A tyrosine on a helical face of the target, a stress protein from Bacillaceae, lay at the centre of the site studied here, with a lysine one helical turn away. The binder was a nanobody. Every structure was predicted and every effect came from comparing modelled interfaces, so nothing here was measured.

Target sequence: MNFCSNKYKNYPWQHIVFFKFNEKSTNEYEQCLLDVLLSFKKTIPGIIELTAAFNDTDELDRIQGFRLGLQIIFENKQSLIEYAMNPNHLYFQKQLGPVFENAIVVDYPLKYEKKK

Starting nanobody: QVQLQESGGGLVQAGGSLRLSCAASGSIFSSDVMTWYRQAPGKQREWVATMVSDDNIKYASSVEGRFTLSRDNAKNTVYLQMNSLKPEDTAVYYCNLIRNPEHYWGQGTQVTVSS

The two are predicted to dock like this:
């Protein structure tokens, strides 16, 4: 017997990525990559919120070379799964490839109590 | 600005084959991404296949093994070879080209698979 009532909800999902670029990259090319990321809100279904920007921290010794951040809140886990194969995301990955060095990816559900 | 025109649709018996073409009015850039979608009456548009590059092609699970994307750069044309067709493949097939920030769509070509 489960001692906790577990109401299954279709939680929103947080997707966070930090990008590190190789030496072939330029500021202009990275701006183009940022613009593609910003277009996802209009082109990829299931996105509640999207932010992307260059790293603007004064903590320069903590950057570890990661210059571009992306944060997306998806309506549910399924939207995140479908995002992976969305042609607009694949387009971004194609443009990223030549200048890509590394990324950090974090995915987690946004668990919250419904009000009402 | 690029215009896309699909062709090659038609009526075919189950188990048959068709080859769809998507001709672009200008050069297809190496940075472009080409996608086929389909839409059956009363249903949402469904992703079919995406050519990220000549050696990186993604297929929906419902068509993998039966459909093949290819292209002819000299003709600015992408092909969708459809084998082992099923009645469930009946739809209007649309070609899409992504050249950020632009998205180009063709008008569609009807594929009807009879049982």

Numbering runs sequentially along each chain rather than following an antibody scheme. The central tyrosine was the target's Tyr91, contacted by binder loops CDR1 and CDR3, while the target's Lys94 hydrogen-bonded to the backbone of CDR1 and CDR2. Each variant was made by mutating the baseline, the best nanobody up to that point.

## Variant 1: position 101

Proline 101 to alanine altered a CDR3 residue with no steady target contact. The resulting binder was predicted to grip about as firmly as the baseline, and the mutation was set aside. Ala101 formed a backbone hydrogen bond to the target's Tyr91, but binder Asn100 stopped packing against that ring and binder His103 left the target's Thr43. Gain and losses may have cancelled.

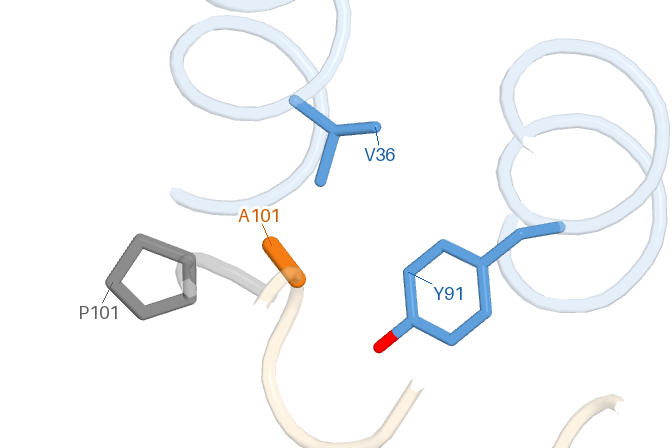
Proline 101 to alanine near target Val36 and Tyr91, with the old side chain gray, the new one orange and target residues blue. The close-ups each come from a single predicted structure, whose polar contacts are dashed; the text counts only contacts that most of the models share.

## Variant 2: positions 31, 52 and 56

Serine 31 to phenylalanine, valine 52 to isoleucine and asparagine 56 to aspartate came together. Ser31 in CDR1 had a backbone hydrogen bond to the target's Gln95. In CDR2, Val52 lay against target Leu90 and Lys94, while Asn56 had no lasting contact. The predicted grip loosened sharply. No reliable binding pose emerged, so the loss could not be traced to one mutation.

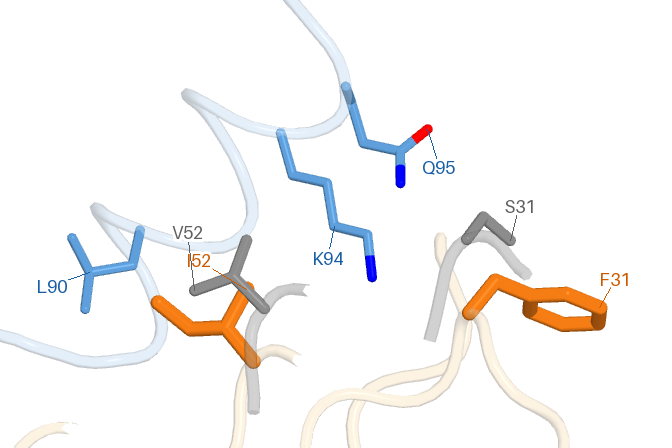
Valine 52 to isoleucine and serine 31 to phenylalanine, with target Leu90, Lys94 and Gln95.

## Variant 3: position 33

Valine 33 to serine changed a CDR1 side chain resting on the target's Tyr91. Taken alone, this variant was expected to bind far less tightly than the baseline, and it could not be placed on the target with confidence. A small polar serine probably made a poor substitute for valine's hydrophobic cover over the ring.

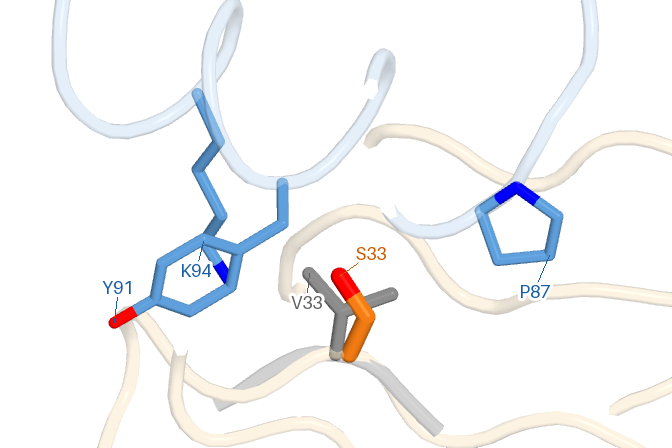
Valine 33 to serine, laid onto the earlier design's pose, with target Pro87, Tyr91 and Lys94.

## Variant 4: position 53

Serine 53 to aspartate replaced a CDR2 residue that only grazed the target's Lys94. With it in place, predicted binding rose, and this became the baseline. Asp53 formed a salt bridge with Lys94. Pairing a carboxylate with the lysine's positive charge likely outweighed the loss of contact between binder His103 and target Thr43.

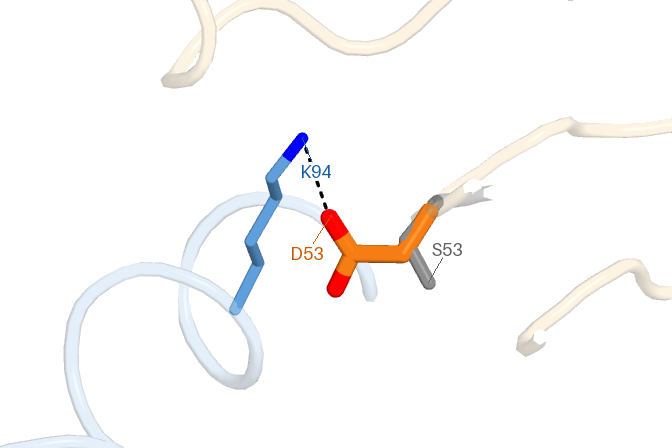
Serine 53 to aspartate beside target Lys94.

## Variant 5: position 100

Asparagine 100 to tryptophan altered a CDR3 residue that touched the target's Val36 and Tyr91 and had a backbone hydrogen bond to the latter. It yielded a binder modelled to grip more firmly than the baseline, and was carried forward. Trp100 lay against target Asp35, Val36 and Tyr91 and hydrogen-bonded to Ser39. The broad indole ring presumably buried surface between the helices that asparagine could not cover.

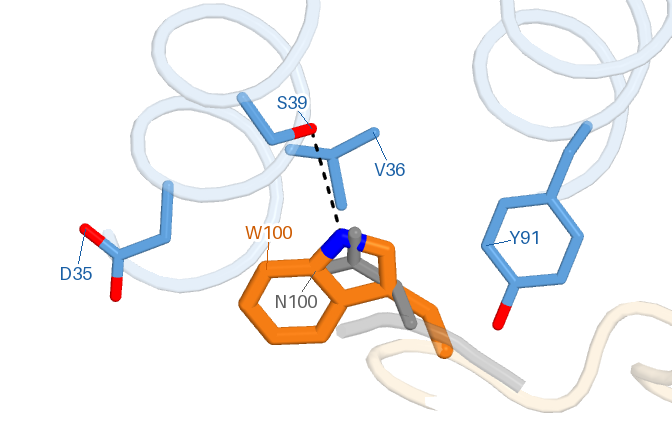
Asparagine 100 to tryptophan among target Asp35, Val36, Ser39 and Tyr91.

## Variant 6: positions 56, 101 and 103

Asparagine 56 to aspartate, proline 101 to alanine and histidine 103 to asparagine were combined. Of the old residues, only His103 in CDR3 had a steady contact, a hydrogen bond to the target's Asn88. The computed grip tightened, and all three mutations entered the baseline.

Asn103 kept that bond, Ala101 brushed target Asp35, Val36 and Ser39, and Asp56 made no regular contact. Binder Trp100 now reached target Tyr29, Cys32 and Gln95. Meanwhile binder Asp32, Trp47 and Thr50 lost their respective contacts with target Lys94, Met85 and Leu90. The altered loop may have seated the tryptophan better, though no single mutation could be credited.

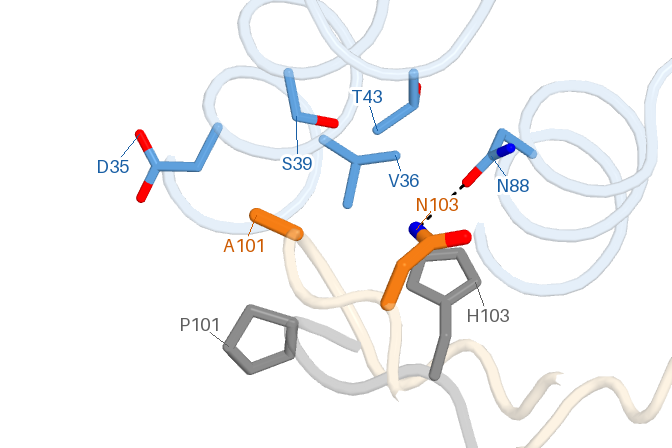
Histidine 103 to asparagine and proline 101 to alanine, with target Asp35, Val36, Ser39, Thr43 and Asn88.

## Variant 7: positions 31, 100 and 103

Serine 31 to glycine accompanied tryptophan 100 to asparagine and asparagine 103 to histidine. The old residues had engaged the target's Gln95, the patch around Tyr91, and Asn88, respectively. This variant was predicted to bind far less tightly than the baseline. All three positions kept their hydrogen bonds, and the contacts of binder Asp32, Trp47 and Thr50 returned, but the tryptophan's packing was gone. That probably accounted for part of the drop.

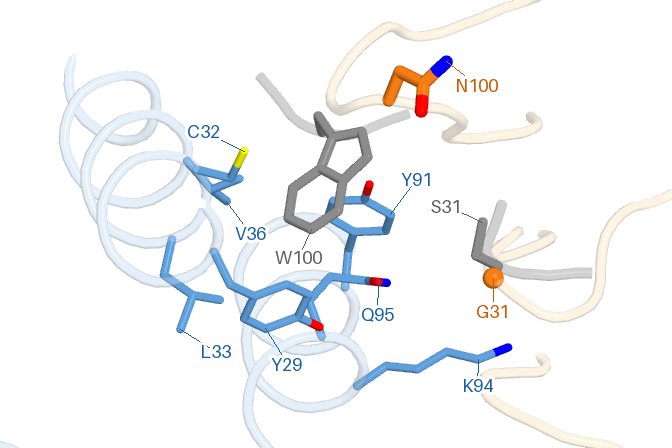
Tryptophan 100 to asparagine and serine 31 to glycine, with target Tyr29, Val36, Tyr91 and Gln95.

## Variant 8: positions 33, 53 and 98

The mutations were valine 33 to methionine, aspartate 53 to threonine and isoleucine 98 to phenylalanine. Val33 had touched the target's Tyr91, Asp53 had paired with Lys94, and Ile98 in CDR3 had covered Pro87, Asn88 and Tyr91. With these in place, modelled binding fell steeply.

Met33 spread onto target Pro87 and Leu90, and Phe98 traded Pro87 for Val36. The salt bridge disappeared, as did the packing of binder Val52 and the hydrogen bond of binder Asn103. Larger side chains may have displaced their neighbours, compounding the lost charge pair.

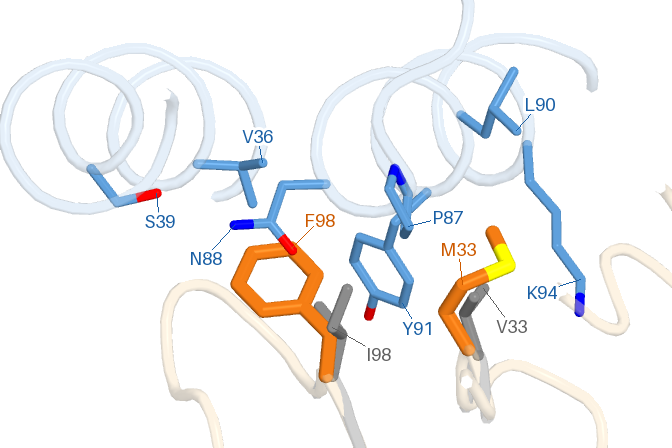
Isoleucine 98 to phenylalanine and valine 33 to methionine, with target Val36, Pro87, Asn88, Leu90 and Tyr91.

## Variant 9: positions 53, 100 and 103

Aspartate 53 to serine, tryptophan 100 to asparagine and asparagine 103 to histidine restored three starting residues. The outgoing ones had contacted the target's Lys94, the Tyr91 patch and Asn88. The resulting binder was computed to grip much less firmly than the baseline. His103 still bonded to target Asn88, but binder Ile98 drew away from it. Losing the salt bridge and the indole packing together was the likely cause.

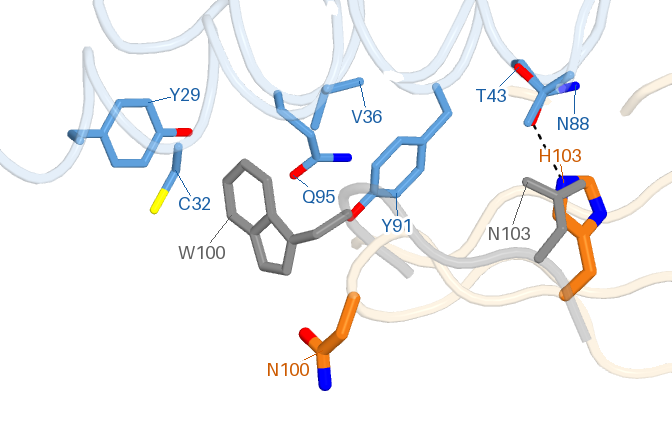
Tryptophan 100 to asparagine and asparagine 103 to histidine, with target Tyr29, Val36, Asn88 and Tyr91.

## Variant 10: position 31

Serine 31 to leucine changed a residue that met the target's Gln95 through its backbone. The predicted grip loosened. Leu31 kept that hydrogen bond, added one to target Lys94 and leaned against Gln95. These extra contacts did not explain the decline.

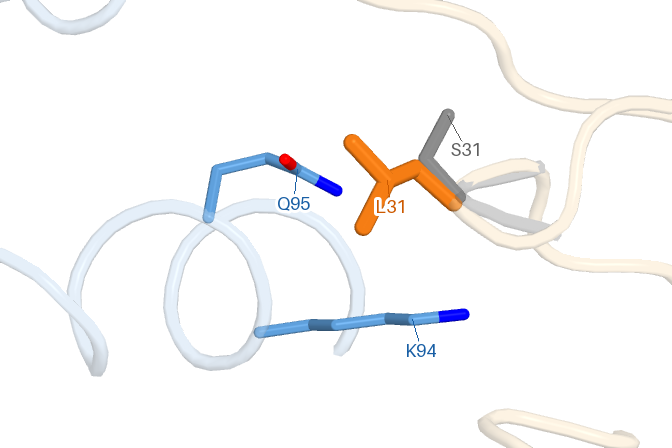
Serine 31 to leucine beside target Lys94 and Gln95.

## Variant 11: positions 29, 100 and 103

Phenylalanine 29 to leucine joined tryptophan 100 to asparagine and asparagine 103 to histidine. Binder Phe29 in CDR1 had no steady target contact, while the others held the target's Tyr91 patch and Asn88. This variant was expected to bind far less tightly than the baseline. Leu29 also stayed off the target, the tryptophan's packing vanished, and binder Ile98 again left target Asn88. The shared CDR3 changes probably drove the resemblance to variants 7 and 9.

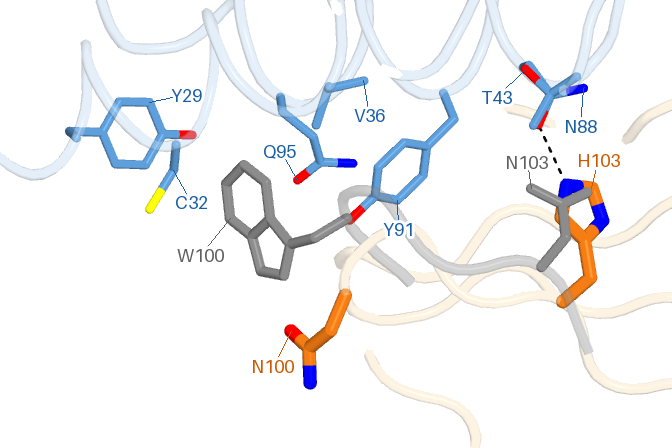
Tryptophan 100 to asparagine and asparagine 103 to histidine, with target Cys32, Thr43, Asn88 and Tyr91.

## Variant 12: position 100

Tryptophan 100 to asparagine was made alone, at the residue lying against target Tyr29, Cys32, Val36, Tyr91 and Gln95. With it in place, predicted binding fell. Asn100 retained only the backbone bond to Tyr91. New contacts elsewhere, including a salt bridge from binder Glu102 to target Lys42, did not compensate, which supported a role for the indole itself. The drop was milder than in variants that also restored His103, hinting that Asn103 helped, although each of those carried a third mutation.

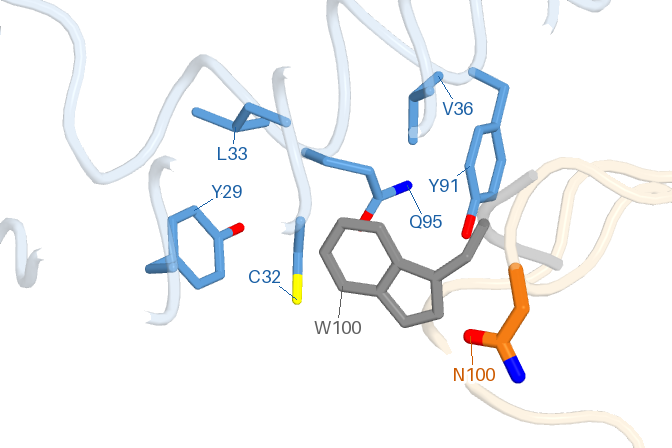
Tryptophan 100 to asparagine among target Tyr29, Cys32, Leu33, Val36, Tyr91 and Gln95.

## Variant 13: positions 35, 58 and 101

Threonine 35 to tyrosine, lysine 58 to valine and alanine 101 to tyrosine spanned all three loops. Thr35 had rested on the target's Pro87, Lys58 on Met85 and Leu90, and Ala101 lightly near Val36. The combination yielded a binder predicted to grip far less firmly, with no dependable pose. The tyrosines may have crowded the interface, but there were no contacts to check this against.

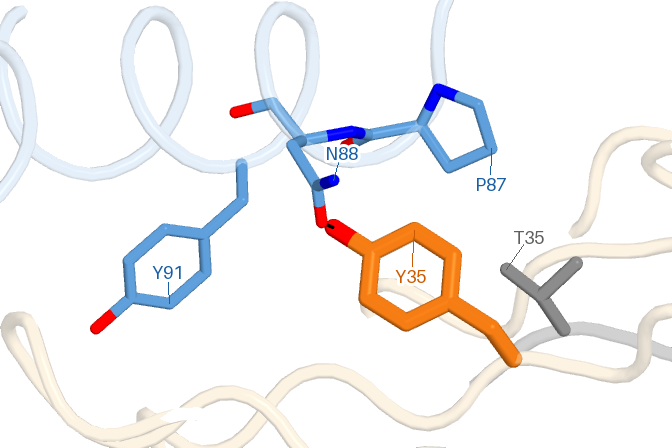
Threonine 35 to tyrosine near target Pro87, Asn88 and Tyr91.

## Variant 14: positions 30, 31 and 35

Serine 30 to alanine, serine 31 to phenylalanine and threonine 35 to asparagine all lay in CDR1. The serines had backbone bonds to target Lys94 and Gln95, and the threonine touched Pro87. The modelled grip loosened greatly. All those contacts survived, and binder Asp32 regained its bond to Lys94, so the contacts left the result unexplained.

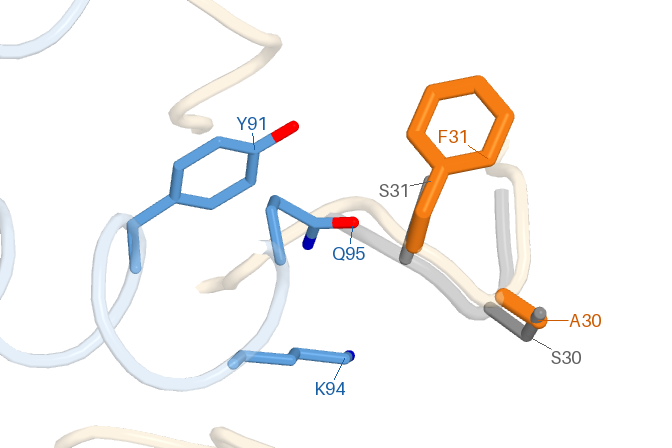
Serine 31 to phenylalanine and serine 30 to alanine, with target Tyr91, Lys94 and Gln95.

## Variant 15: position 99

Arginine 99 to tyrosine replaced a CDR3 residue at the fringe of the target's Tyr91. Taken alone, it was predicted to bind less tightly than the baseline. Tyr99 made equally marginal contact, offering no clear reason for the loss.

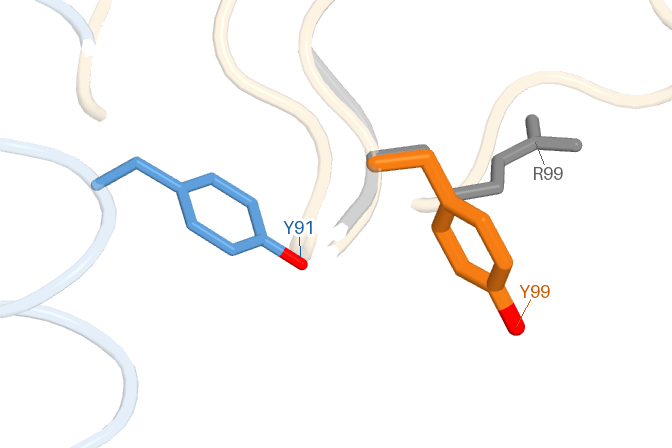
Arginine 99 to tyrosine near target Tyr91.

## Variant 16: position 32

Aspartate 32 to tryptophan altered a CDR1 residue that only skimmed target Tyr91 and Lys94. With it in place, computed binding fell sharply. Trp32 made a backbone bond to Lys94 but gained no packing. Binder Ser30 lost its bond to Lys94, and binder Ser31 exchanged its backbone bond to Gln95 for other hydrogen bonds to Tyr91 and Gln95. The bulky ring apparently shifted the loop.

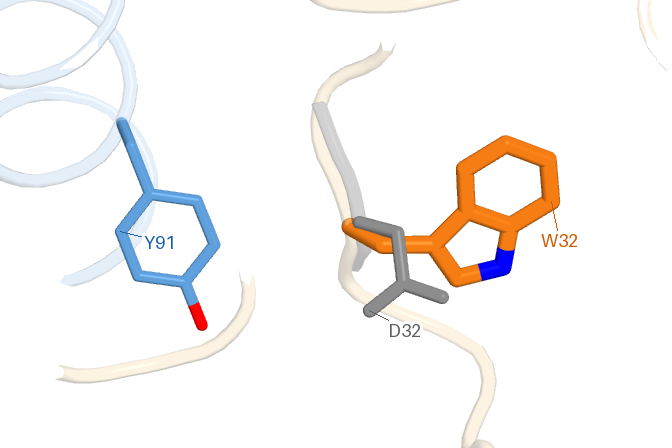
Aspartate 32 to tryptophan near target Tyr91.

## Variant 17: positions 33, 52 and 58

Valine 33 to tryptophan, valine 52 to aspartate and lysine 58 to tryptophan changed residues that together covered target Met85, Leu90, Tyr91 and Lys94. The resulting binder was predicted to grip less firmly than the baseline.

Trp33 touched target Leu90, Tyr91 and Lys94, Trp58 kept only Leu90, and binder Asp52 and Asp54 both formed salt bridges with Lys94. However, binder Ser30 and Ser31 lost their backbone bonds, and binder Thr35 left target Pro87. The added charge pairs seemingly could not offset a displaced CDR1.

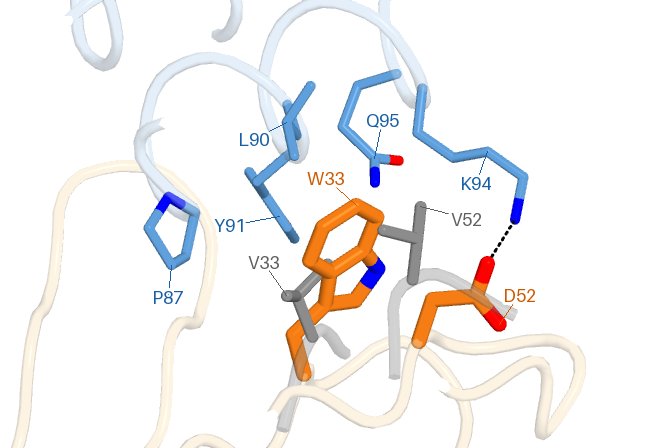
Valine 33 to tryptophan and valine 52 to aspartate, with target Pro87, Leu90, Tyr91, Lys94 and Gln95.

## The final design and the target's preferences

Variant 6 was the overall best, with a confidently modelled interface and far stronger predicted binding than the start. It carried serine 53 to aspartate, asparagine 56 to aspartate, asparagine 100 to tryptophan, proline 101 to alanine and histidine 103 to asparagine.

Final nanobody: QVQLQESGGGLVQAGGSLRLSCAASGSIFSSDVMTWYRQAPGKQREWVATMVDDDDIKYASSVEGRFTLSRDNAKNTVYLQMNSLKPEDTAVYYCNLIRWAENYWGQGTQVTVSS

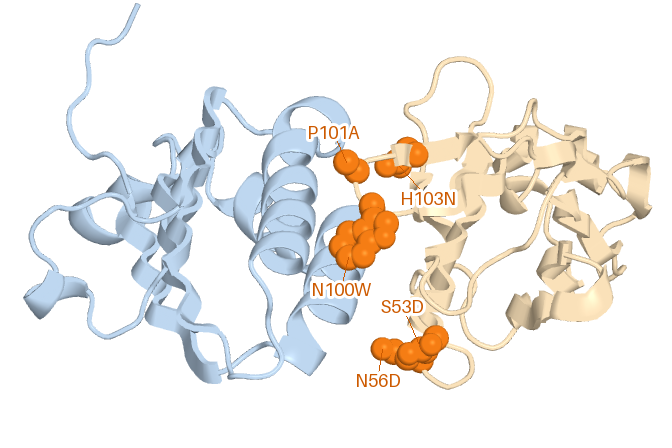
The whole final complex, with the target pale blue, the binder pale orange and side chains that differ from the start as orange spheres.

The predictions favored a large aromatic side chain at binder position 100, covering the target's Tyr29, Cys32, Val36 and Tyr91, and an acidic one at position 53, paired with target Lys94. Single mutations supported both. They also favored hydrophobic valine over serine at binder position 33, against target Tyr91.

Around these, the best model kept binder Thr35, Val52, Lys58 and Ile98 against the target surface from Met85 to Lys94, and binder Asn103 hydrogen-bonded to target Asn88. These positions were changed only in combinations, so their individual needs were less certain. Binder Ser30 and Ser31 held target Lys94 and Gln95 through the backbone.

The predictions argued against bulky residues at binder positions 31 and 32, against tyrosine at 99, and against gaining new contacts at the expense of those already holding CDR1 to the target.